# Side chains at the interface of a minibinder and a MaoC-like protein

A phenylalanine at the end of a β-strand marks the binding site on our target, a MaoC-like domain-containing protein from Micrococcales. The binder is a minibinder of 63 residues.

Target sequence: MLDLFKMPLGSQIFSDTKLVSRDDLVRYAAASGDFNPIHYRDDFARAVGLPGVICHGMLTMALAIAPLMTQLGTDVSRLSSYGVRFSKPVPVPVGKNPLDEQSVGALLSIKAFLRKREDSKAIIELIVSLDDETVLTKAFAEISLKI

Starting binder sequence: MYVIITVRRRGVTTELRLPESQLGDPVPIEARDFDVTIRFSPDASAELRRAMIFEAAGITRYV

Predicted starting complex, target first:
Amino acid sequence: MLDLFKMPLGSQIFSDTKLVSRDDLVRYAAASGDFNPIHYRDDFARAVGLPGVICHGMLTMALAIAPLMTQLGTDVSRLSSYGVRFSKPVPVPVGKNPLDEQSVGALLSIKAFLRKREDSKAIIELIVSLDDETVLTKAFAEISLKI
Amino acid sequence: MYVIITVRRRGVTTELRLPESQLGDPVPIEARDFDVTIRFSPDASAELRRAMIFEAAGITRYV
């Protein structure tokens, strides 16, 4: 069980990676209802100034916190606030082998650190990068420590 | 019980309060330089918090 009451400030809560493929974007569009063509049409994405198909920002936001939610278990009920700033798009290229079950895509690096513990809450910062470039900024989760 | 989703873009703040939110018309948005914050009332269940984090894109239509 994650011990946010006692963990030293600055502790790394997790360090993980998440591979996002074009197939993942299709599944997420269906699940979320977000069918903006920037998430599945390279030509459309380039026409609006993007480098090609990009990951849904909200999917990146969800993936960034998923390891924390797994560690929290039932204490996800303590998650009072979660916010991010979307700083860079996350391009999701097609793989070189079209018959590979796991297509190459965007490999996100996701880390979390306990930054503050004050009165009744813990503040956790998420660090999300693609190719060593941060794609989310001001990514903070607030966890209630009230008994 | 409520969930509040705040989207801030170019100095404009849009707040969606579930379950009684009003959704605006979908608009194409740039993929950067905006904020999203999700806030939960204290009585929201763990299950609801997980679901809202994964499904908010369909509600906001901004990402």

All structures and outcomes here come from computation, and none from measurement.

That phenylalanine is target Phe86. In the starting model, the binder's third strand, residues 34 to 40, forms backbone hydrogen bonds with it and with target Val84, Tyr82 and Ser80. The binder's first helix lies against target Ala62, Met69, Val76 and Ser77, and the following loop reaches target Tyr28 and Ser32. Each mutant is compared with the parent sequence, meaning the best design so far, and a mutation is carried forward only if it improves the prediction.

## 1. F40S

Variant F40S, scored against the target, shows a loss in predicted affinity. Binder Phe40 rests against target Leu79 and shares a backbone hydrogen bond with target Ser80. Serine presumably cannot replace the ring's nonpolar surface, but the mutant cannot be placed reliably on the target, so its contacts are unknown.

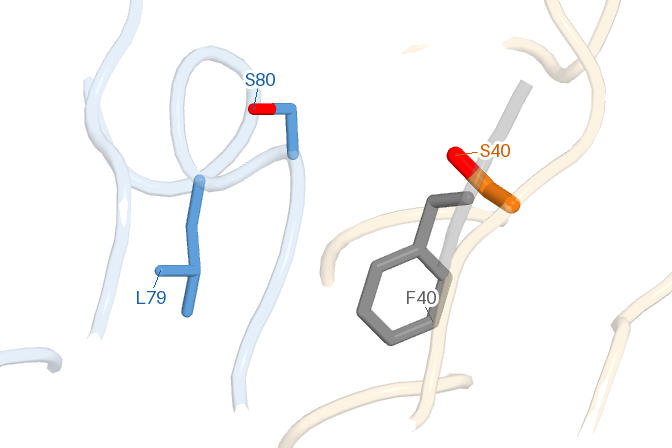
F40S beside target Leu79 and Ser80, with the old side chain in gray, the new one in orange and target residues in blue. Throughout, dashed lines are the polar contacts of just the one model drawn; the text follows the consensus of the predictions, so the two can differ.

## 2. F34A

The change is F34A, and the predicted effect is a tighter hold on the target. Alanine gives up the ring's packing against target Phe86 but keeps the backbone hydrogen bond. The binder shifts, losing some contacts while its Ile29 reaches target Met58 and its Ala31 meets target Gly57 and Phe86. A small side chain seems to let the neighboring loop settle closer. F34A enters the parent sequence.

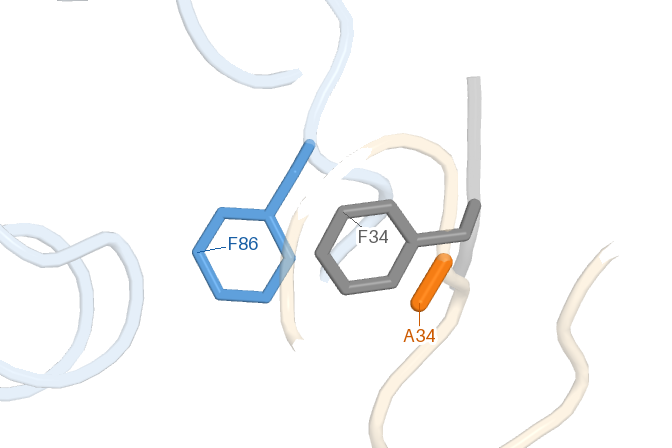
F34A beside target Phe86.

## 3. R50G

The R50G variant's engagement with the target is predicted to fade. Binder Arg50, in the helix, hydrogen-bonds to the backbone of target Gly73 and leans on target Val76, whereas glycine only grazes target Met69. Losing these interactions is a plausible cause, and glycine's flexibility may also unsettle the helix.

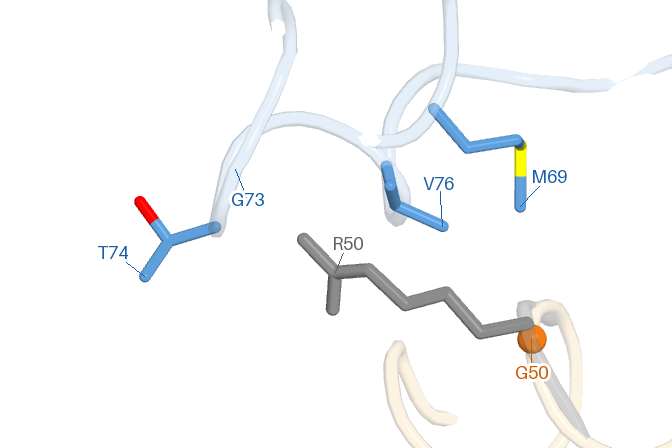
R50G with target Met69, Gly73, Thr74 and Val76.

## 4. Y62D

Predicted binding after Y62D is on par with that of the parent sequence. Binder Tyr62, in the terminal loop, hydrogen-bonds to target Asp24 and lies against it and target Arg27. Aspartate makes no lasting contact, which suggests that these interactions contribute little overall. Tyrosine stays.

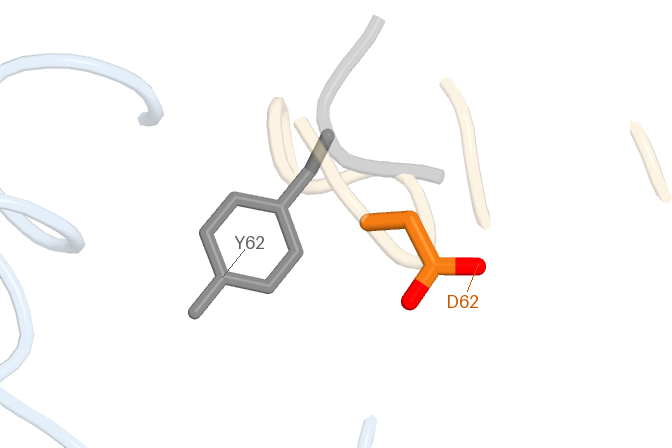
Y62D, with the old binder laid onto the new pose and no target residue near enough to draw.

## 5. A57R

Variant A57R shows a gain in computed affinity for the target. In this binder loop, alanine touches target Tyr28, while arginine lies against target Met58. Arginine's long hydrocarbon stem may suit the nonpolar methionine. Binder Tyr62 meanwhile loses its packing against target Asp24 and Arg27. The parent sequence now carries F34A + A57R.

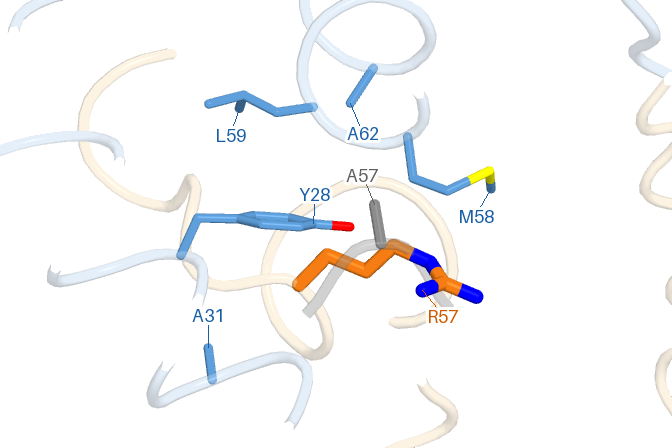
A57R with target Tyr28, Ala31, Met58, Leu59 and Ala62.

## 6. R49E

With the change R49E, the binder's modelled hold on the target is looser. Binder Arg49 reaches from the helix to touch target Val76 and Ser77 and hydrogen-bond to the backbone of target Ser77 and Leu79. Glutamate keeps no stable contact. Backbone carbonyls need a hydrogen-bond donor, which probably explains why an acidic side chain fits poorly here.

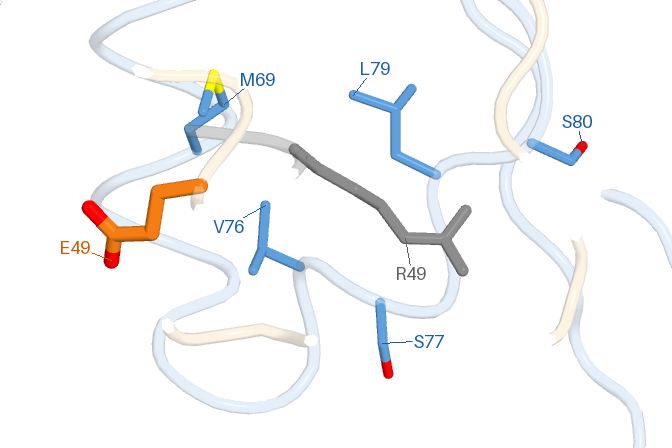
R49E with target Met69, Val76, Ser77, Leu79 and Ser80.

## 7. A34I

The A34I variant's engagement with the target is expected to fade sharply. The backbone hydrogen bond to target Phe86 survives, but the binder shifts. Despite new contacts elsewhere, its Ala31 leaves target Gly57, and its Pro28 leaves target Gly33 and Asp34. Branched isoleucine appears too bulky for the close approach that alanine allows.

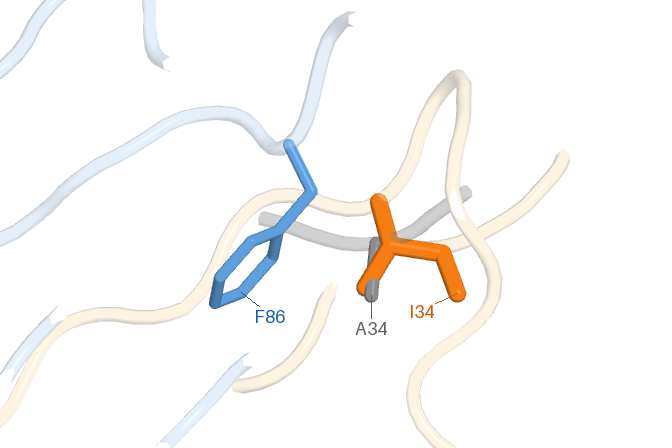
A34I beside target Phe86.

## 8. E55N

Predicted binding after E55N is better than that of the parent sequence. Binder Glu55 has no persistent contact, and asparagine only brushes target Tyr28, Ser32 and Met58. The benefit may be indirect, through the shape of the loop: the backbone of binder Phe54 gains a hydrogen bond to target Tyr28, binder Ala56 meets target Ala31, and binder Tyr62 rests on target Asp24. The parent sequence becomes F34A + A57R + E55N.

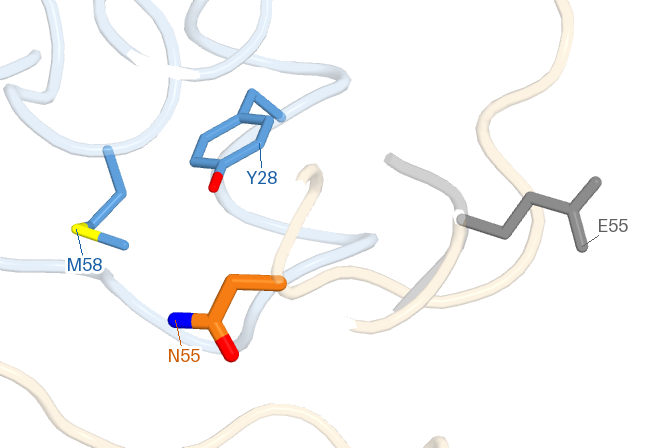
E55N near target Tyr28 and Met58, with the old binder laid onto the new pose.

## 9. N55L

Scored against the target, variant N55L loses predicted affinity. Like asparagine, leucine merely skims the surface around target Tyr28 and Ser32. Nearby, binder Ala56 parts from target Ala31, and binder Ile59 from target Tyr28. The added hydrophobic bulk seems to find little to bury against and to disturb the loop.

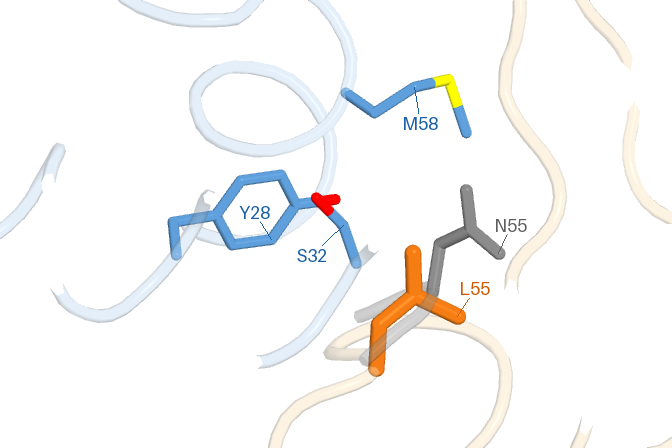
N55L with target Tyr28, Ser32 and Met58.

## 10. A34P

The change is A34P, and the predicted hold on the target is much looser. Proline keeps a backbone hydrogen bond with target Phe86 and adds packing against it, yet binder Ala31 loses target Gly57 and Phe86, and binder Pro26 loses target Ser32. The rigid ring may keep the preceding loop from settling, so one added contact comes at the expense of others.

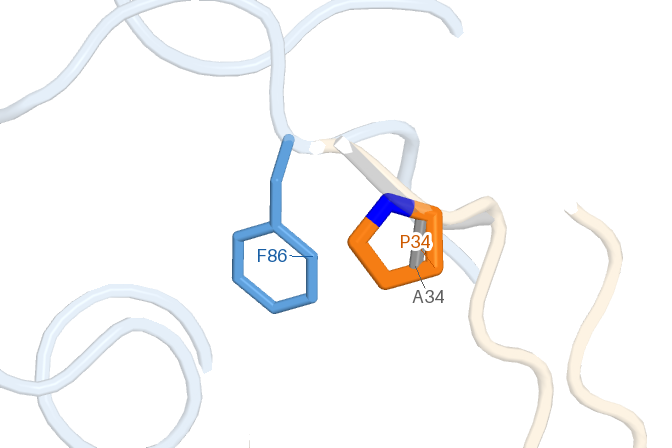
A34P beside target Phe86.

## 11. I29V

The I29V variant's modelled engagement with the target weakens. Binder Ile29 reaches from its loop to target Met58, but valine, one carbon shorter, makes no consistent contact. Binder Pro26, Ala31 and Ala56 also lose packing. Isoleucine's extra reach probably helps seat this loop.

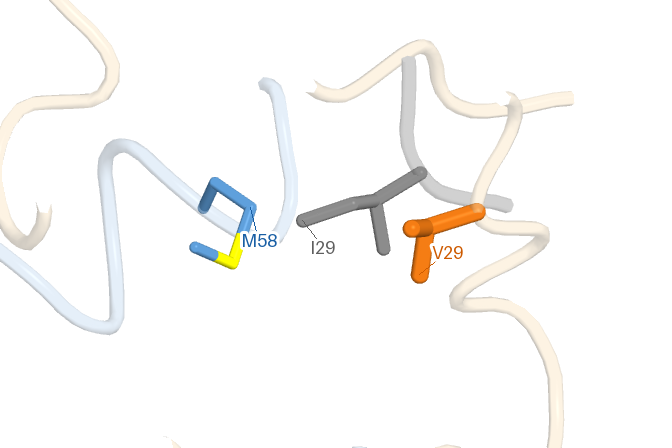
I29V beside target Met58.

## 12. I53T

Computed binding after I53T is about level with that of the parent sequence. Binder Ile53 sits against target Ala62, Met69 and Tyr82, and threonine retains only the methionine. Neighbors may compensate, since binder Arg50 gains target Met69, while binder Phe54 and Asn55 make new contacts with target Tyr28. Isoleucine stays.

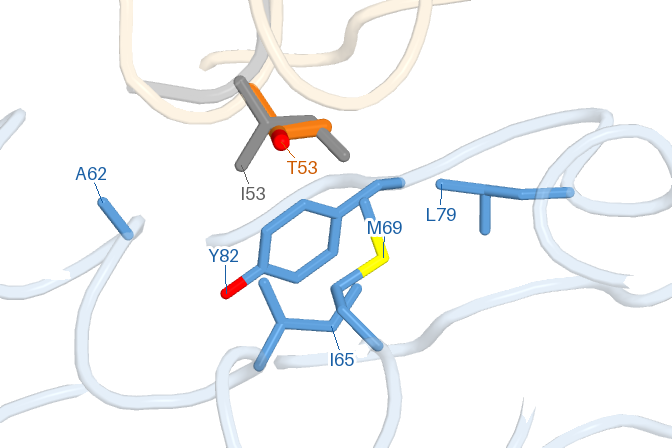
I53T with target Ala62, Ile65, Met69, Leu79 and Tyr82.

## 13. R32P

Variant R32P shows a loss in expected affinity for the target. Binder Arg32 lies against target Leu50, whereas proline finds no steady partner. Farther along the chain, binder Ile59 and Tyr62 lose packing too. Either the missing side-chain contact or proline's restriction of the loop could be responsible.

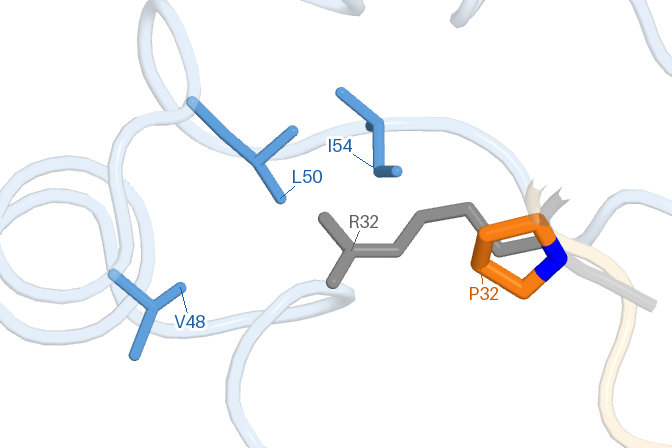
R32P with target Val48, Leu50 and Ile54.

## 14. F40Q

The change F40Q leaves the predicted hold on the target far looser. Glutamine preserves the backbone hydrogen bond with target Ser80 but loses the packing against target Leu79. The binder shifts, and its Arg49 loses the hydrogen bonds to target Ser77 and Leu79. The phenyl ring thus appears to help position the helix as well as the strand.

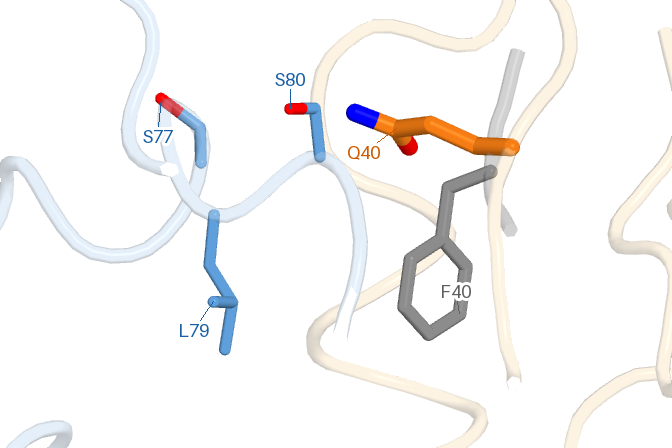
F40Q with target Ser77, Leu79 and Ser80.

## 15. F40Y

The F40Y variant's engagement with the target is predicted to fall steeply. Tyrosine retains both of phenylalanine's interactions and adds packing against target Ser80, so its own contacts do not explain the result. Binder Ala46, however, comes away from target Val76 and Ser77. Perhaps making room for the hydroxyl displaces the helix.

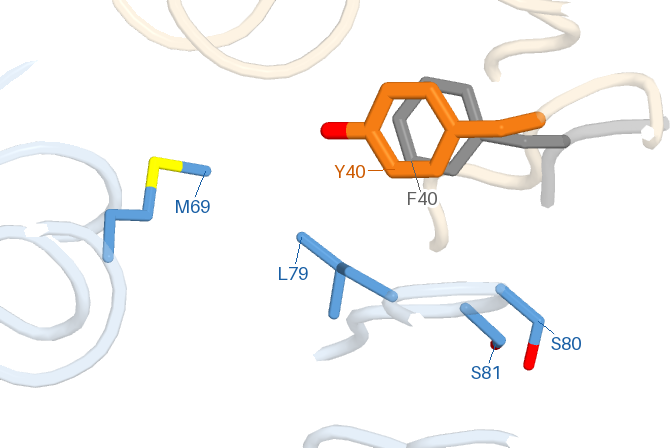
F40Y with target Met69, Leu79, Ser80 and Ser81.

## 16. A56L

Modelled binding after A56L is probably worse than that of the parent sequence. Binder Ala56 nestles among target Tyr28, Ala31 and Ser32, while leucine touches only target Ala31. Binder Ile29 also loses target Met58, although binder Asp35 gains a salt bridge to target Lys138. The tentative reading is that leucine is too large for this spot.

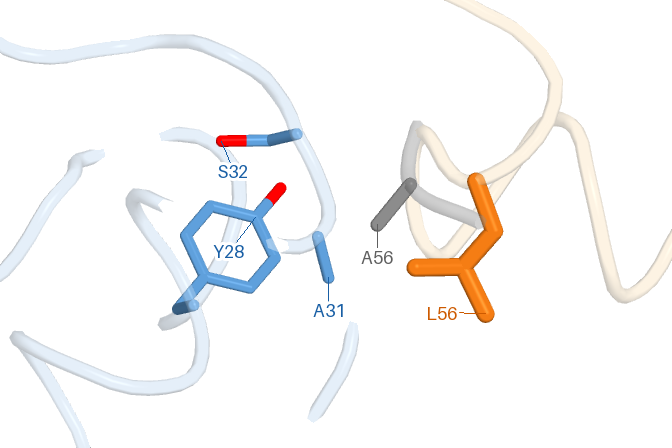
A56L with target Tyr28, Ala31 and Ser32.

## 17. N55A

Variant N55A, scored against the target, shows a drop in computed affinity. Alanine itself packs against target Tyr28, but that tyrosine loses its hydrogen bond with the backbone of binder Phe54 and its contact with binder Ile59. As with leucine, binder Ala56 leaves target Ala31. Both mutants suggest that asparagine's value lies in organizing its neighbors.

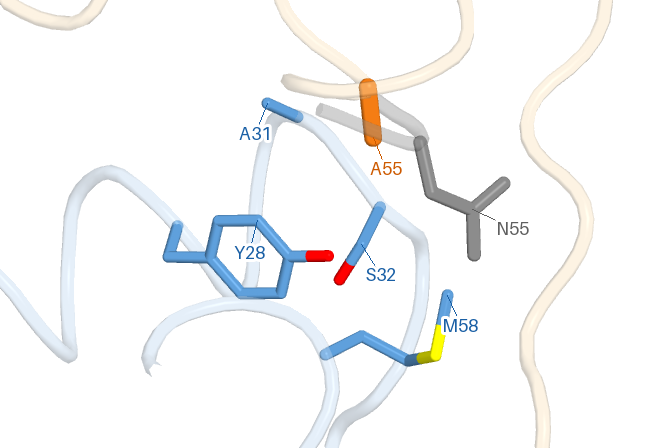
N55A with target Tyr28, Ala31, Ser32 and Met58.

## 18. I53P

The change is I53P, and the expected effect is a looser hold on the target. Proline keeps only the contact with target Ala62, and binder Ala46 and Phe54 lose packing as well. Since threonine also sheds contacts here at no clear cost, the likelier cause is distortion of the helix by proline, which lacks a backbone NH.

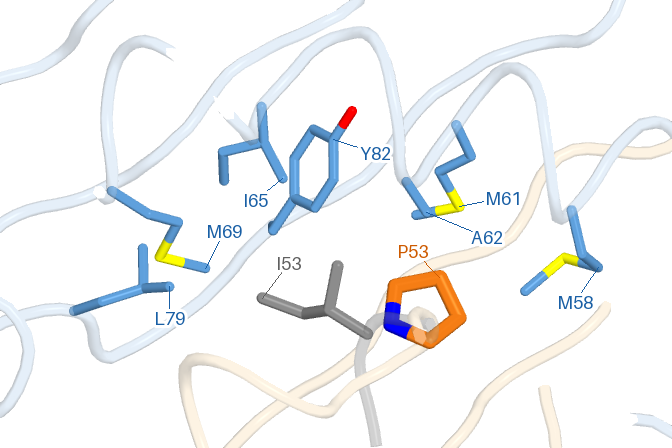
I53P amid target residues including Ala62, Met69 and Tyr82.

## 19. R49S

The R49S variant's predicted engagement with the target fades greatly. Serine makes only glancing contact with target Met69, Val76 and Ser77, and arginine's hydrogen bonds to the backbone of target Ser77 and Leu79 disappear. Serine can donate a hydrogen bond but is presumably too short. Taken with R49E, this suggests that the position needs both reach and donor groups.

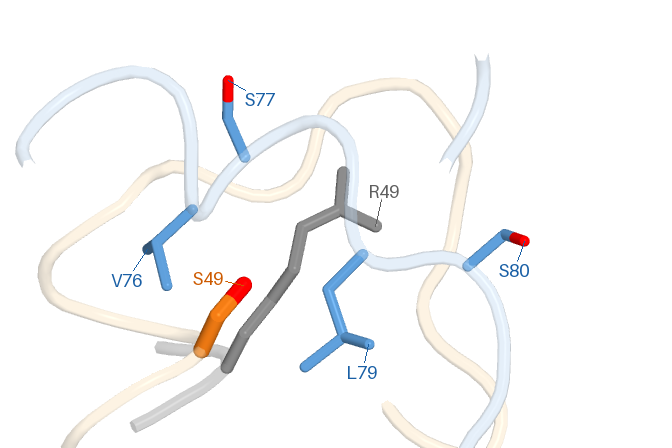
R49S with target Val76, Ser77, Leu79 and Ser80.

## What the target wants from a binder

The best design in the series carries F34A + A57R + E55N. It is predicted to bind far better than the starting design, and its interface is modelled with confidence.

Final binder sequence: MYVIITVRRRGVTTELRLPESQLGDPVPIEARDADVTIRFSPDASAELRRAMIFNARGITRYV

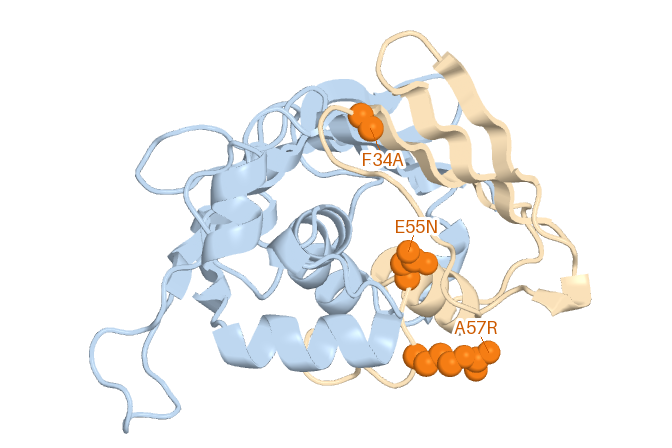
The final complex, with the target in pale blue, the binder in pale orange and the side chains that differ from the start as orange spheres.

The predictions favor a binder strand paired with the target backbone from Ser80 to Phe86. Along it, binder Val36 and Ile38 cover target Met61, and binder Asp35 forms a salt bridge with target Arg85, though no mutant tests these. The strand's ends have different needs. Binder position 34 favors small alanine over phenylalanine, isoleucine or proline. Position 40 favors phenylalanine against target Leu79, and even tyrosine is a poor substitute.

In the binder's helix, the predictions favor arginine at 49 and 50, long donors that reach the target backbone. Position 53 accepts isoleucine or threonine. In the binder's loops, they favor isoleucine at 29 against target Met58, arginine at 32, asparagine at 55 and probably alanine at 56. Arginine is preferred to alanine at 57, although its contact in the final model is a backbone hydrogen bond with target Ala31, leaving the side chain's role uncertain. Binder Tyr62 appears replaceable.

The models argue against proline at binder positions 32, 34 and 53, against shortening the side chains at 29, 49 and 50, and against adding a local contact at the cost of the packing around it.